# Tuning a minibinder against a sponge CARD protein

The target is a CARD domain-containing protein from Amphimedon queenslandica.

Target sequence: MSLSDPVNINRSPPTAPFPPTQNSTFRGDIAHKAMTECTGMIKDYGIDNIHFLVDKLLEHKIISERKKKEITDGYTRQTAGERMDELLHIISSSIKMDGEVFGIFIDILREEGTRVTNALAGKLMEKYKE

Starting binder sequence: STEAEEEQIERNLQNFIRQIENDPGMSPGTKSFAIGFLKLVIKIRRRRRRRAREEEERRRRRRRRRRHQ

Co-folded model of the target and the binder:
């Protein structure tokens, strides 16, 4: 542990300011809780399926083929699990800020349409409705 | 939602992107993915707003035609 990093190895990713929005079908606080309760299942999906999410970004022209390769190859000193922890925190923070992000995430899972992604989407909705 | 609420939501998402861009502890791969995901969210919300405006315009045109019958 270097002297310059007393808390940096444990540092949280940035947390978005939480806007009070009422214009979403989904409430951000409830959706955030649903995401948190499904963390293990989401992480397991992301480790095995990061390419689908990256392909959605490419399809919508948000990233280039070169950027896709950078994301999937090779900032590679982290484990896949460590990357998903950071990504999940950012996605969950976005959902807390804007409940529509939860709906978009579910839409992406259902568009993939596999047994696993449909089960995850169903579980997220189940937890949201509790 | 009102147009002002939508503008505030988009501004907050853009501010979050800037926070991610400036985080020295986040790996470049994670930054790229997270920023891309948030840009996708913004793009989808903009498209949904455009569709809603177009549908409202079509509905107004249909109401005008009925009044001329």
């Amino acid at each position: 542990m270097s002297l310059s990093d007393p808390v940096n190895i444990n540092r949280s990713p940035p947390t978005a300011p939480f806007p009070p929005t009422q214009n979403s079908t989904f409430r951000g606080d409830i959706a955030h809780k649903a995401m948190t309760e499904c963390t293990g299942m989401i992480k397991d999906y992301g480790i095995d399926n990061i390419h689908f999410l990256v392909d959605k970004l490419l399809e919508h022209k948000i990233i280039s083929e070169r950027k896709k390769k950078e994301i999937t190859d090779g900032y590679t000193r982290q484990t896949a699990g460590e990357r998903m922890d950071e990504l999940l925190h950012i996605i969950s923070s976005s959902i807390k800020m804007d409940g529509e992000v939860f709906g978009i995430f579910i839409d992406i899972l259902r568009e993939e349409g596999t047994r696993v992604t449909n089960a995850l989407a169903g579980k997220l909705m189940e937890k949201y409705k509790e | 939602s009102t147009e002002a609420e939508e503008e505030q939501i988009e501004r907050n998402l853009q501010n979050f992107i800037r926070q991610i861009e400036n985080d020295p502890g986040m790996s470049p791969g994670t930054k790229s993915f997270a920023i891309g995901f948030l840009k996708l969210v913004i793009k989808i919300r903009r498209r949904r707003r455009r569709r809603a405006r177009e549908e409202e315009e079509r509905r107004r045109r249909r109401r005008r035609r009925r009044r001329h019958q």

All structures and binding effects here are computed predictions, so experiments might show something different.

## 1. Positions 28, 37 and 47

What do the binder replacements P to I at position 28, F to I at position 37 and R to V at position 47 do to the complex? They weaken its predicted binding, so the starting design remains the parent sequence, the best so far. Of the three original residues, only F37, in helix 2, is well packed, against target I91 and V101. Losing its ring is a plausible cause, though the variant has no reliable pose to inspect.

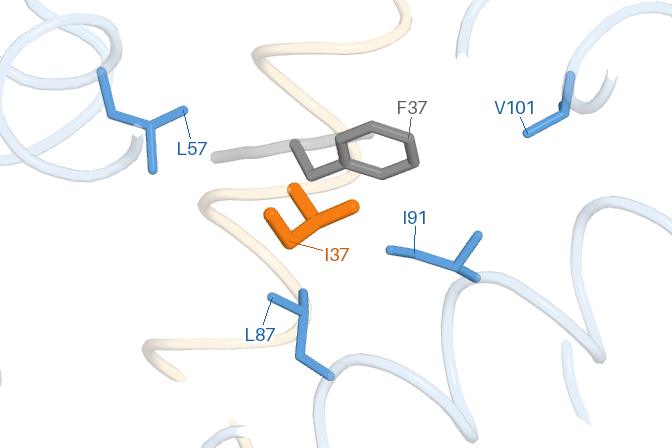
F to I at position 37, with the old side chain gray, the new one orange and target L57, L87, I91 and V101 blue. Throughout, dashed lines are the polar contacts of just the one model drawn; some don't hold up in repeat predictions, and the text doesn't count them.

## 2. Position 37

Suppose F to Y at position 37 is present. Is this a poorer binder? Yes, it is predicted to be, and its placement becomes uncertain. Tyrosine adds only a hydroxyl, which probably suits the nonpolar surroundings of target I91 and V101 poorly.

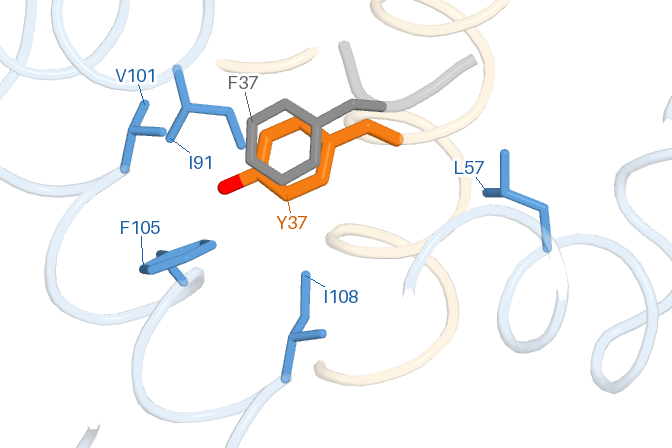
F to Y at position 37, among target L57, I91, V101, F105 and I108.

## 3. Position 47

Does R to M at position 47 weaken or strengthen binding? Neither; predicted binding is steady, and the parent sequence stays. This helix 2 arginine only grazes target H60, whereas methionine rests against target F18. A new contact need not bring a gain.

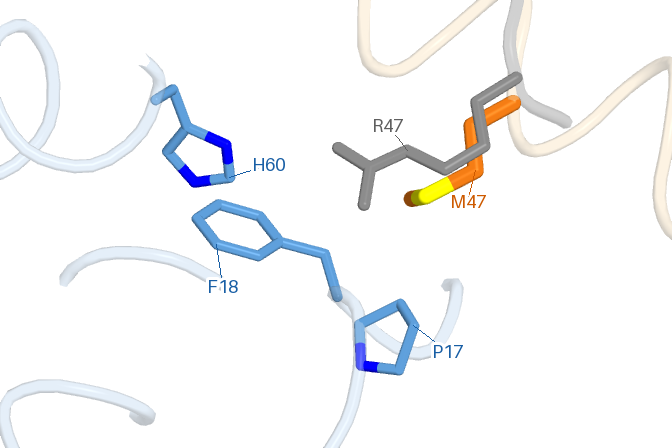
R to M at position 47, with target P17, F18 and H60.

## 4. Positions 38 and 44

Would a variant with L to M at position 38 and I to L at position 44 bind less well than the parent sequence? Yes, in the prediction, which finds no dependable pose. In the parent's helix 2, L38 brushes target S94 and I44 sits against target I104. Isoleucine's branching may matter, but the two effects cannot be separated.

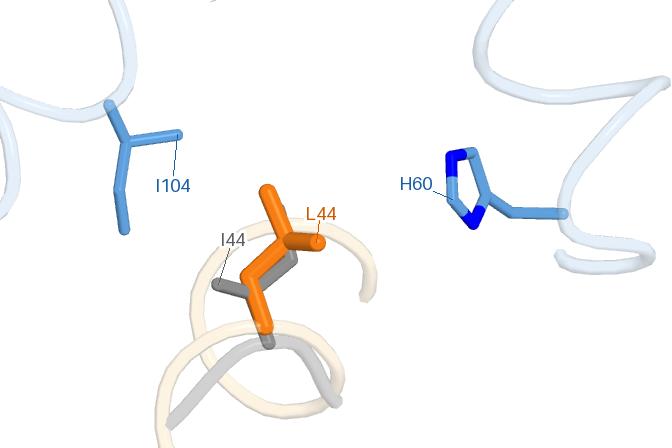
I to L at position 44, overlaid on the parent's pose beside target H60 and I104.

## 5. Positions 5 and 48

What do E to S at position 5 and R to F at position 48 do to the strength of the complex? They are predicted to weaken it, leaving its arrangement unclear. Binder E5, in helix 1, hardly reaches target N23, but R48, in helix 2, forms salt bridges with target E100 and D107. Phenylalanine cannot pair with those acids, which may explain the loss.

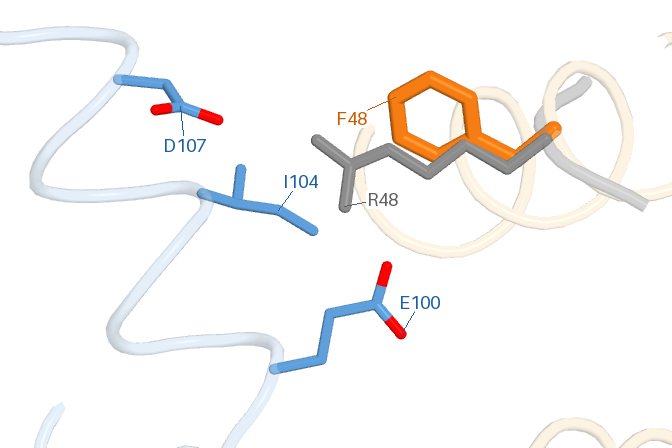
R to F at position 48, overlaid on the parent's pose near target E100, I104 and D107.

## 6. Positions 25, 37 and 48

Suppose the binder carries G to F at position 25, F to Y at position 37 and R to K at position 48. Is it a poorer binder? Yes, as modelled, and it cannot be placed with confidence. Loop residue G25 only skims target R11, and lysine keeps the charge facing target E100 and D107. The tyrosine, already unfavorable alone, could suffice to explain this.

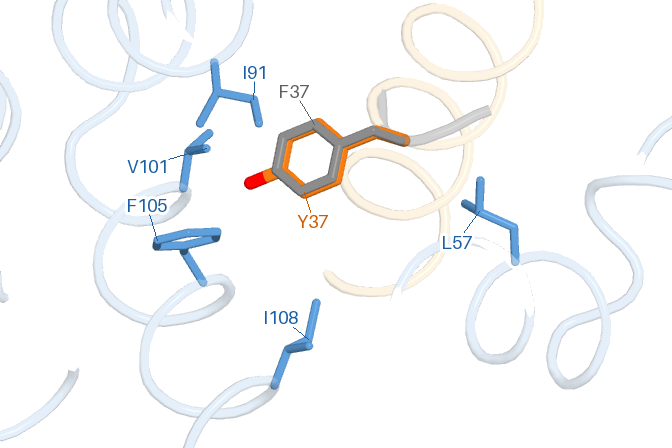
F to Y at position 37, overlaid on the parent's pose among target L57, I91, V101 and F105.

## 7. Positions 13 and 45

Do L to V at position 13 and R to T at position 45 weaken or strengthen binding? They weaken predicted binding, and no clear pose emerges. Binder L13 lightly touches target M97 and D98, while R45 forms a salt bridge with D98 and leans on target E100. Short, neutral threonine cannot keep that bridge, though valine may contribute too.

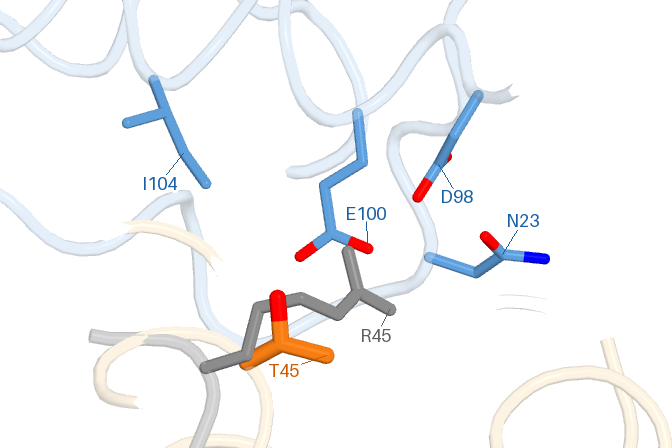
R to T at position 45, with target N23, D98, E100 and I104.

## 8. Position 40

Would the variant with L to M at position 40 bind less well than the parent sequence? Yes, it is expected to, and its pose is uncertain. In helix 2, L40 nestles against target L57, H60 and I62. Methionine is also hydrophobic, so leucine's compact, branched shape seems to matter.

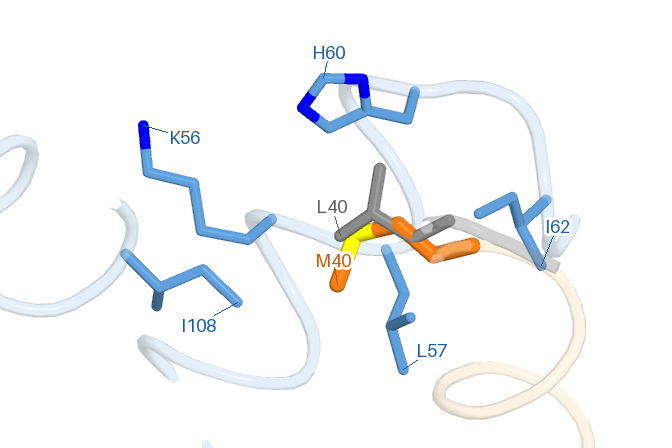
L to M at position 40, among target K56, L57, H60 and I62.

## 9. Positions 9 and 36

What do I to T at position 9 and G to S at position 36 do to the complex? They strengthen its predicted binding, and this variant becomes the parent sequence. Threonine keeps helix 1 against target D98, perhaps offering that acid a more polar neighbor. Serine, in helix 2, presses on target L57, which glycine scarcely reaches. Either could help, and the binder also shifts, separating its F33 from target I71 and its K39 from target I62.

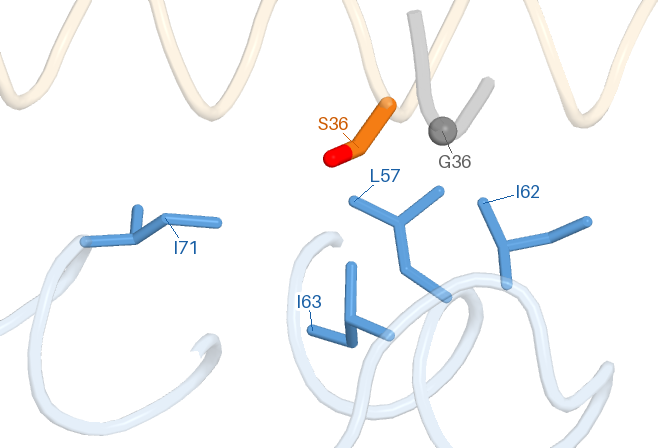
G to S at position 36, with target L57, I62, I63 and I71.

## 10. Positions 13 and 20

Suppose helix 1 carries L to F at position 13 and I to V at position 20. Is this a poorer binder? No, it is predicted to be better, and both replacements carry forward. Where leucine only grazes target D98, phenylalanine spreads over target S94, M97, D98 and V101. Binder V20 gains a faint touch on target I90, while binder V41 leaves target I104. The ring is a tempting explanation, but it is not tested alone.

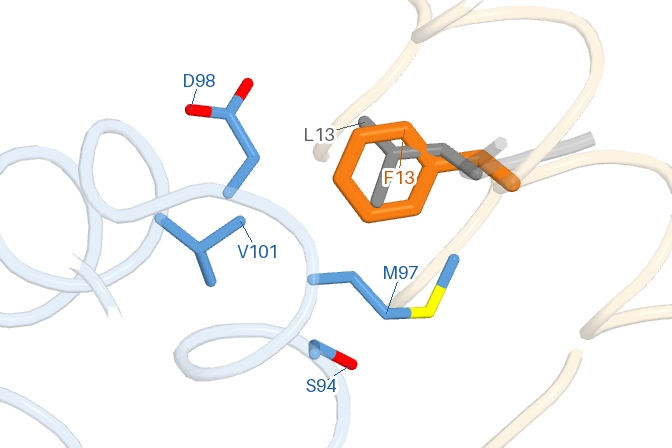
L to F at position 13, with target S94, M97, D98 and V101.

## 11. Position 34

Does A to K at position 34 weaken or strengthen binding? It greatly weakens predicted binding, leaving no trustworthy pose. This helix 2 alanine holds its methyl against target I90, where a long, charged side chain probably lacks room.

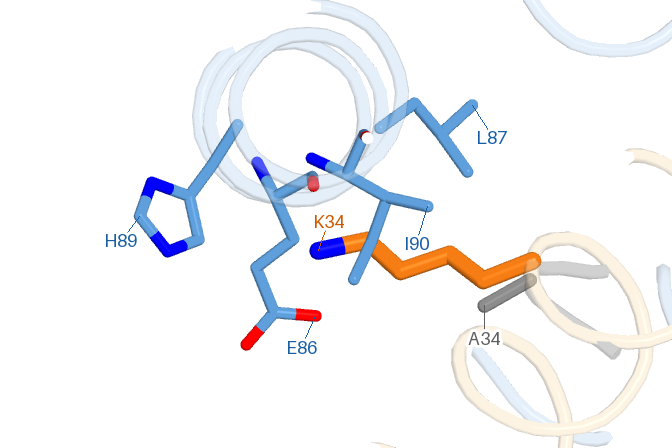
A to K at position 34, overlaid on the parent's pose near target E86, L87, H89 and I90.

## 12. Positions 27 and 33

Would a variant with S to N at position 27 and F to D at position 33 bind less well? Yes, far less well by prediction, with its placement unresolved. Loop residue S27 hydrogen-bonds to target Q78 and E86, and F33, in helix 2, lies against target L53, L57 and L87. Burying an acid among leucines is likely costly, and the loop's bonds may also suffer.

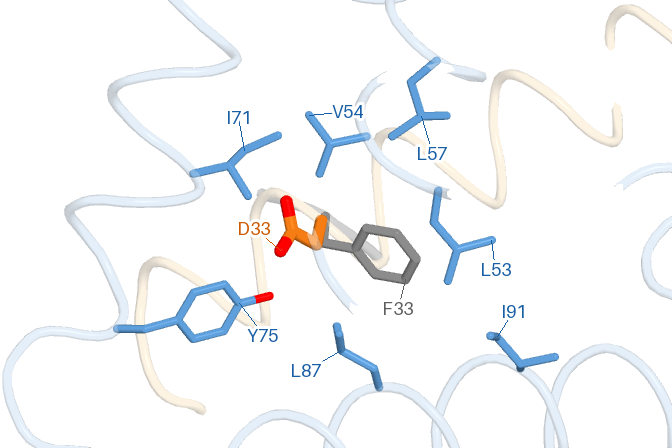
F to D at position 33, overlaid on the parent's pose among target L53, L57, I71 and L87.

## 13. Positions 34 and 44

What do A to L at position 34 and I to L at position 44 do to the complex? They sharply reduce its computed strength, and no reliable pose remains. Leucine may crowd target I90 where alanine fits, although altered packing against target I104 could share the blame.

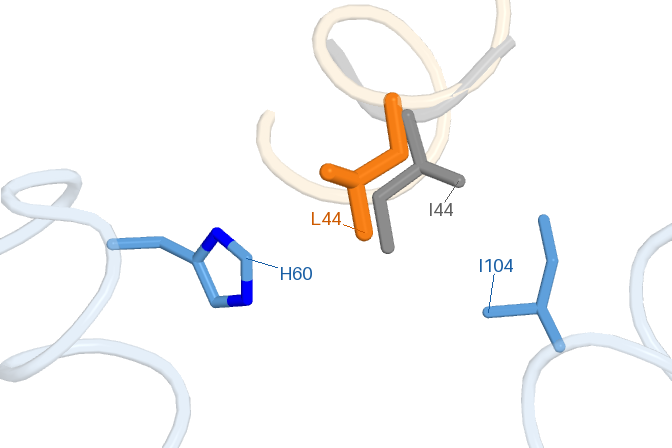
I to L at position 44, superposed on the parent's pose with target H60 and I104.

## 14. Positions 12 and 44

Suppose N to V at position 12 accompanies I to L at position 44. Is this a poorer binder? Yes, a much poorer one in the prediction, with no settled pose. Binder N12 hardly meets target M97, so its contacts explain little. All three variants with L44 fare worse, suggesting that isoleucine fits target I104 better, but none isolates that replacement.

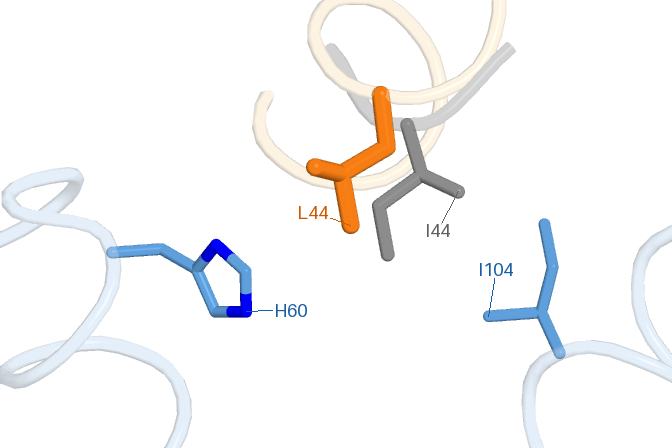
I to L at position 44, laid onto the parent's pose near target H60 and I104.

## 15. Positions 44 and 48

Do I to M at position 44 and R to L at position 48 weaken or strengthen binding? They weaken it in the model. Methionine still reaches target I104, but leucine gives up the salt bridges to target E100 and D107 and finds no lasting partner. Binder F13 also loses target S94. As in variant 5, the missing charge is a likely contributor.

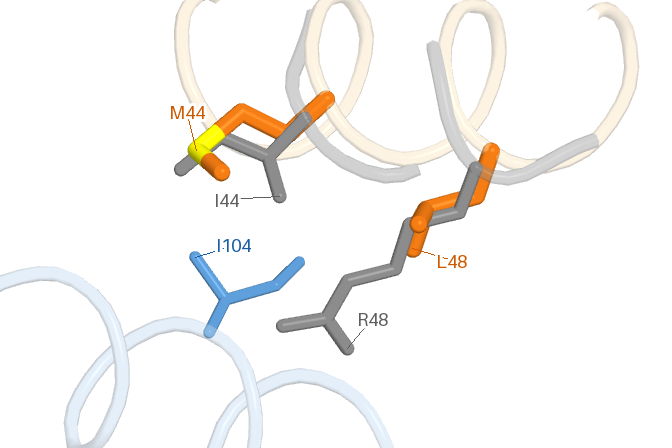
R to L at position 48 and I to M at position 44, with target I104 and the old binder overlaid on the new pose.

## 16. Position 33

Would the variant with F to L at position 33 bind less well than the parent sequence? No, it is predicted to bind better, and it becomes the parent. Leucine keeps target L53 and L87 and trades target L57 for I50 and I71. The binder shifts, bringing its F16 against target I90 and S94 and its T30 against target L87, while its G29 loses hydrogen bonds to target G74 and Y75. A smaller hydrophobic side chain apparently lets both helices settle better.

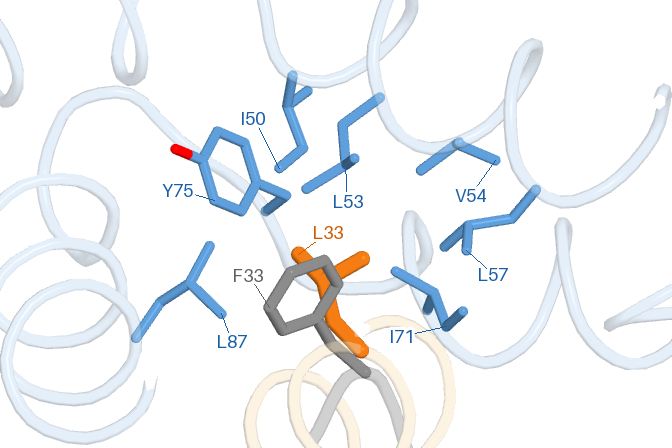
F to L at position 33, among target I50, L53, L57, I71 and L87.

## 17. Positions 13, 36 and 69

What do F to L at position 13, S to G at position 36 and Q to H at position 69 do to the complex? They strengthen predicted binding, and all three enter the parent sequence. Binder L13 keeps only target M97, G36 loosens the contact with target L57, and position 69 has no stable partner either way.

Elsewhere, binder N12 meets target F18 and V20 settles on target I90, but binder K43 leaves target I62 and E6 approaches the like-charged target E100. These mixed contacts do not clearly explain the gain. Two replacements restore starting residues, which cautions against crediting S36 or F13 for the earlier improvements.

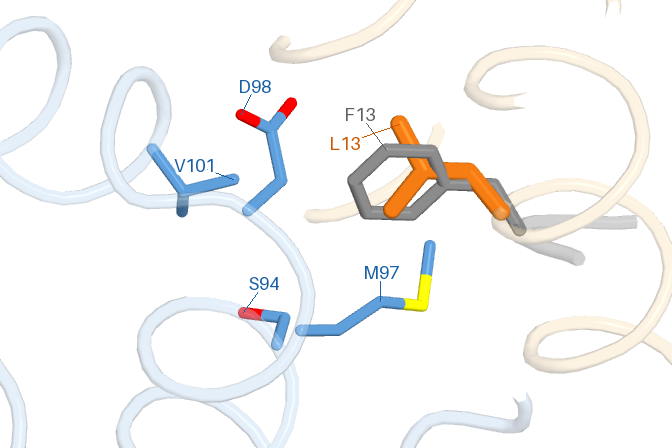
F to L at position 13, with target S94, M97, D98 and V101.

## 18. Position 34

Suppose A to E at position 34 is present. Is this a poorer binder? Yes, it is predicted to be far poorer. Glutamate still contacts target I90, but the surroundings rearrange: binder L33, F37 and K43 gain packing, while T9 loses target D98 and F16 loses target T15. Lysine also fares badly here, so bulk or buried charge of either sign seems the likely problem.

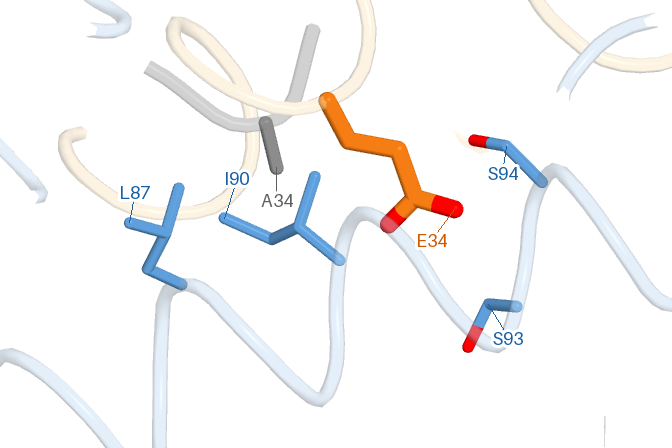
A to E at position 34, with target L87, I90, S93 and S94.

## What the target wants from a binder

Variant 17 is the best overall, with far better predicted binding than the start and a confidently modelled interface. Its net replacements are I to T at position 9, I to V at position 20, F to L at position 33 and Q to H at position 69.

Final binder sequence: STEAEEEQTERNLQNFIRQVENDPGMSPGTKSLAIGFLKLVIKIRRRRRRRAREEEERRRRRRRRRRHH

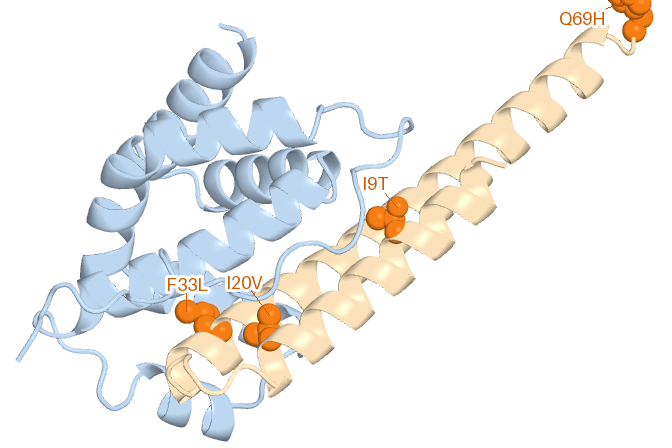
The final complex, with the target pale blue, the binder pale orange and side chains that differ from the start as orange spheres.

The predictions favor a closely fitted hydrophobic face on binder helix 2: leucine at 33 against target L53, I71 and L87, alanine at 34 against I90, phenylalanine at 37 against I91 and V101, and leucine at 40 against L57 and H60. Helix 1 adds L13 against target M97 and F16 against target P14 and I90. Less directly, combined replacements support isoleucine at 44 and arginines at 45 and 48, the latter two pairing with the target's acidic D98, E100 and D107.

They disfavor large or charged residues at 34, tyrosine at 37 and methionine at 40, and probably also an acid at 33, leucine at 44 and the loss of either arginine.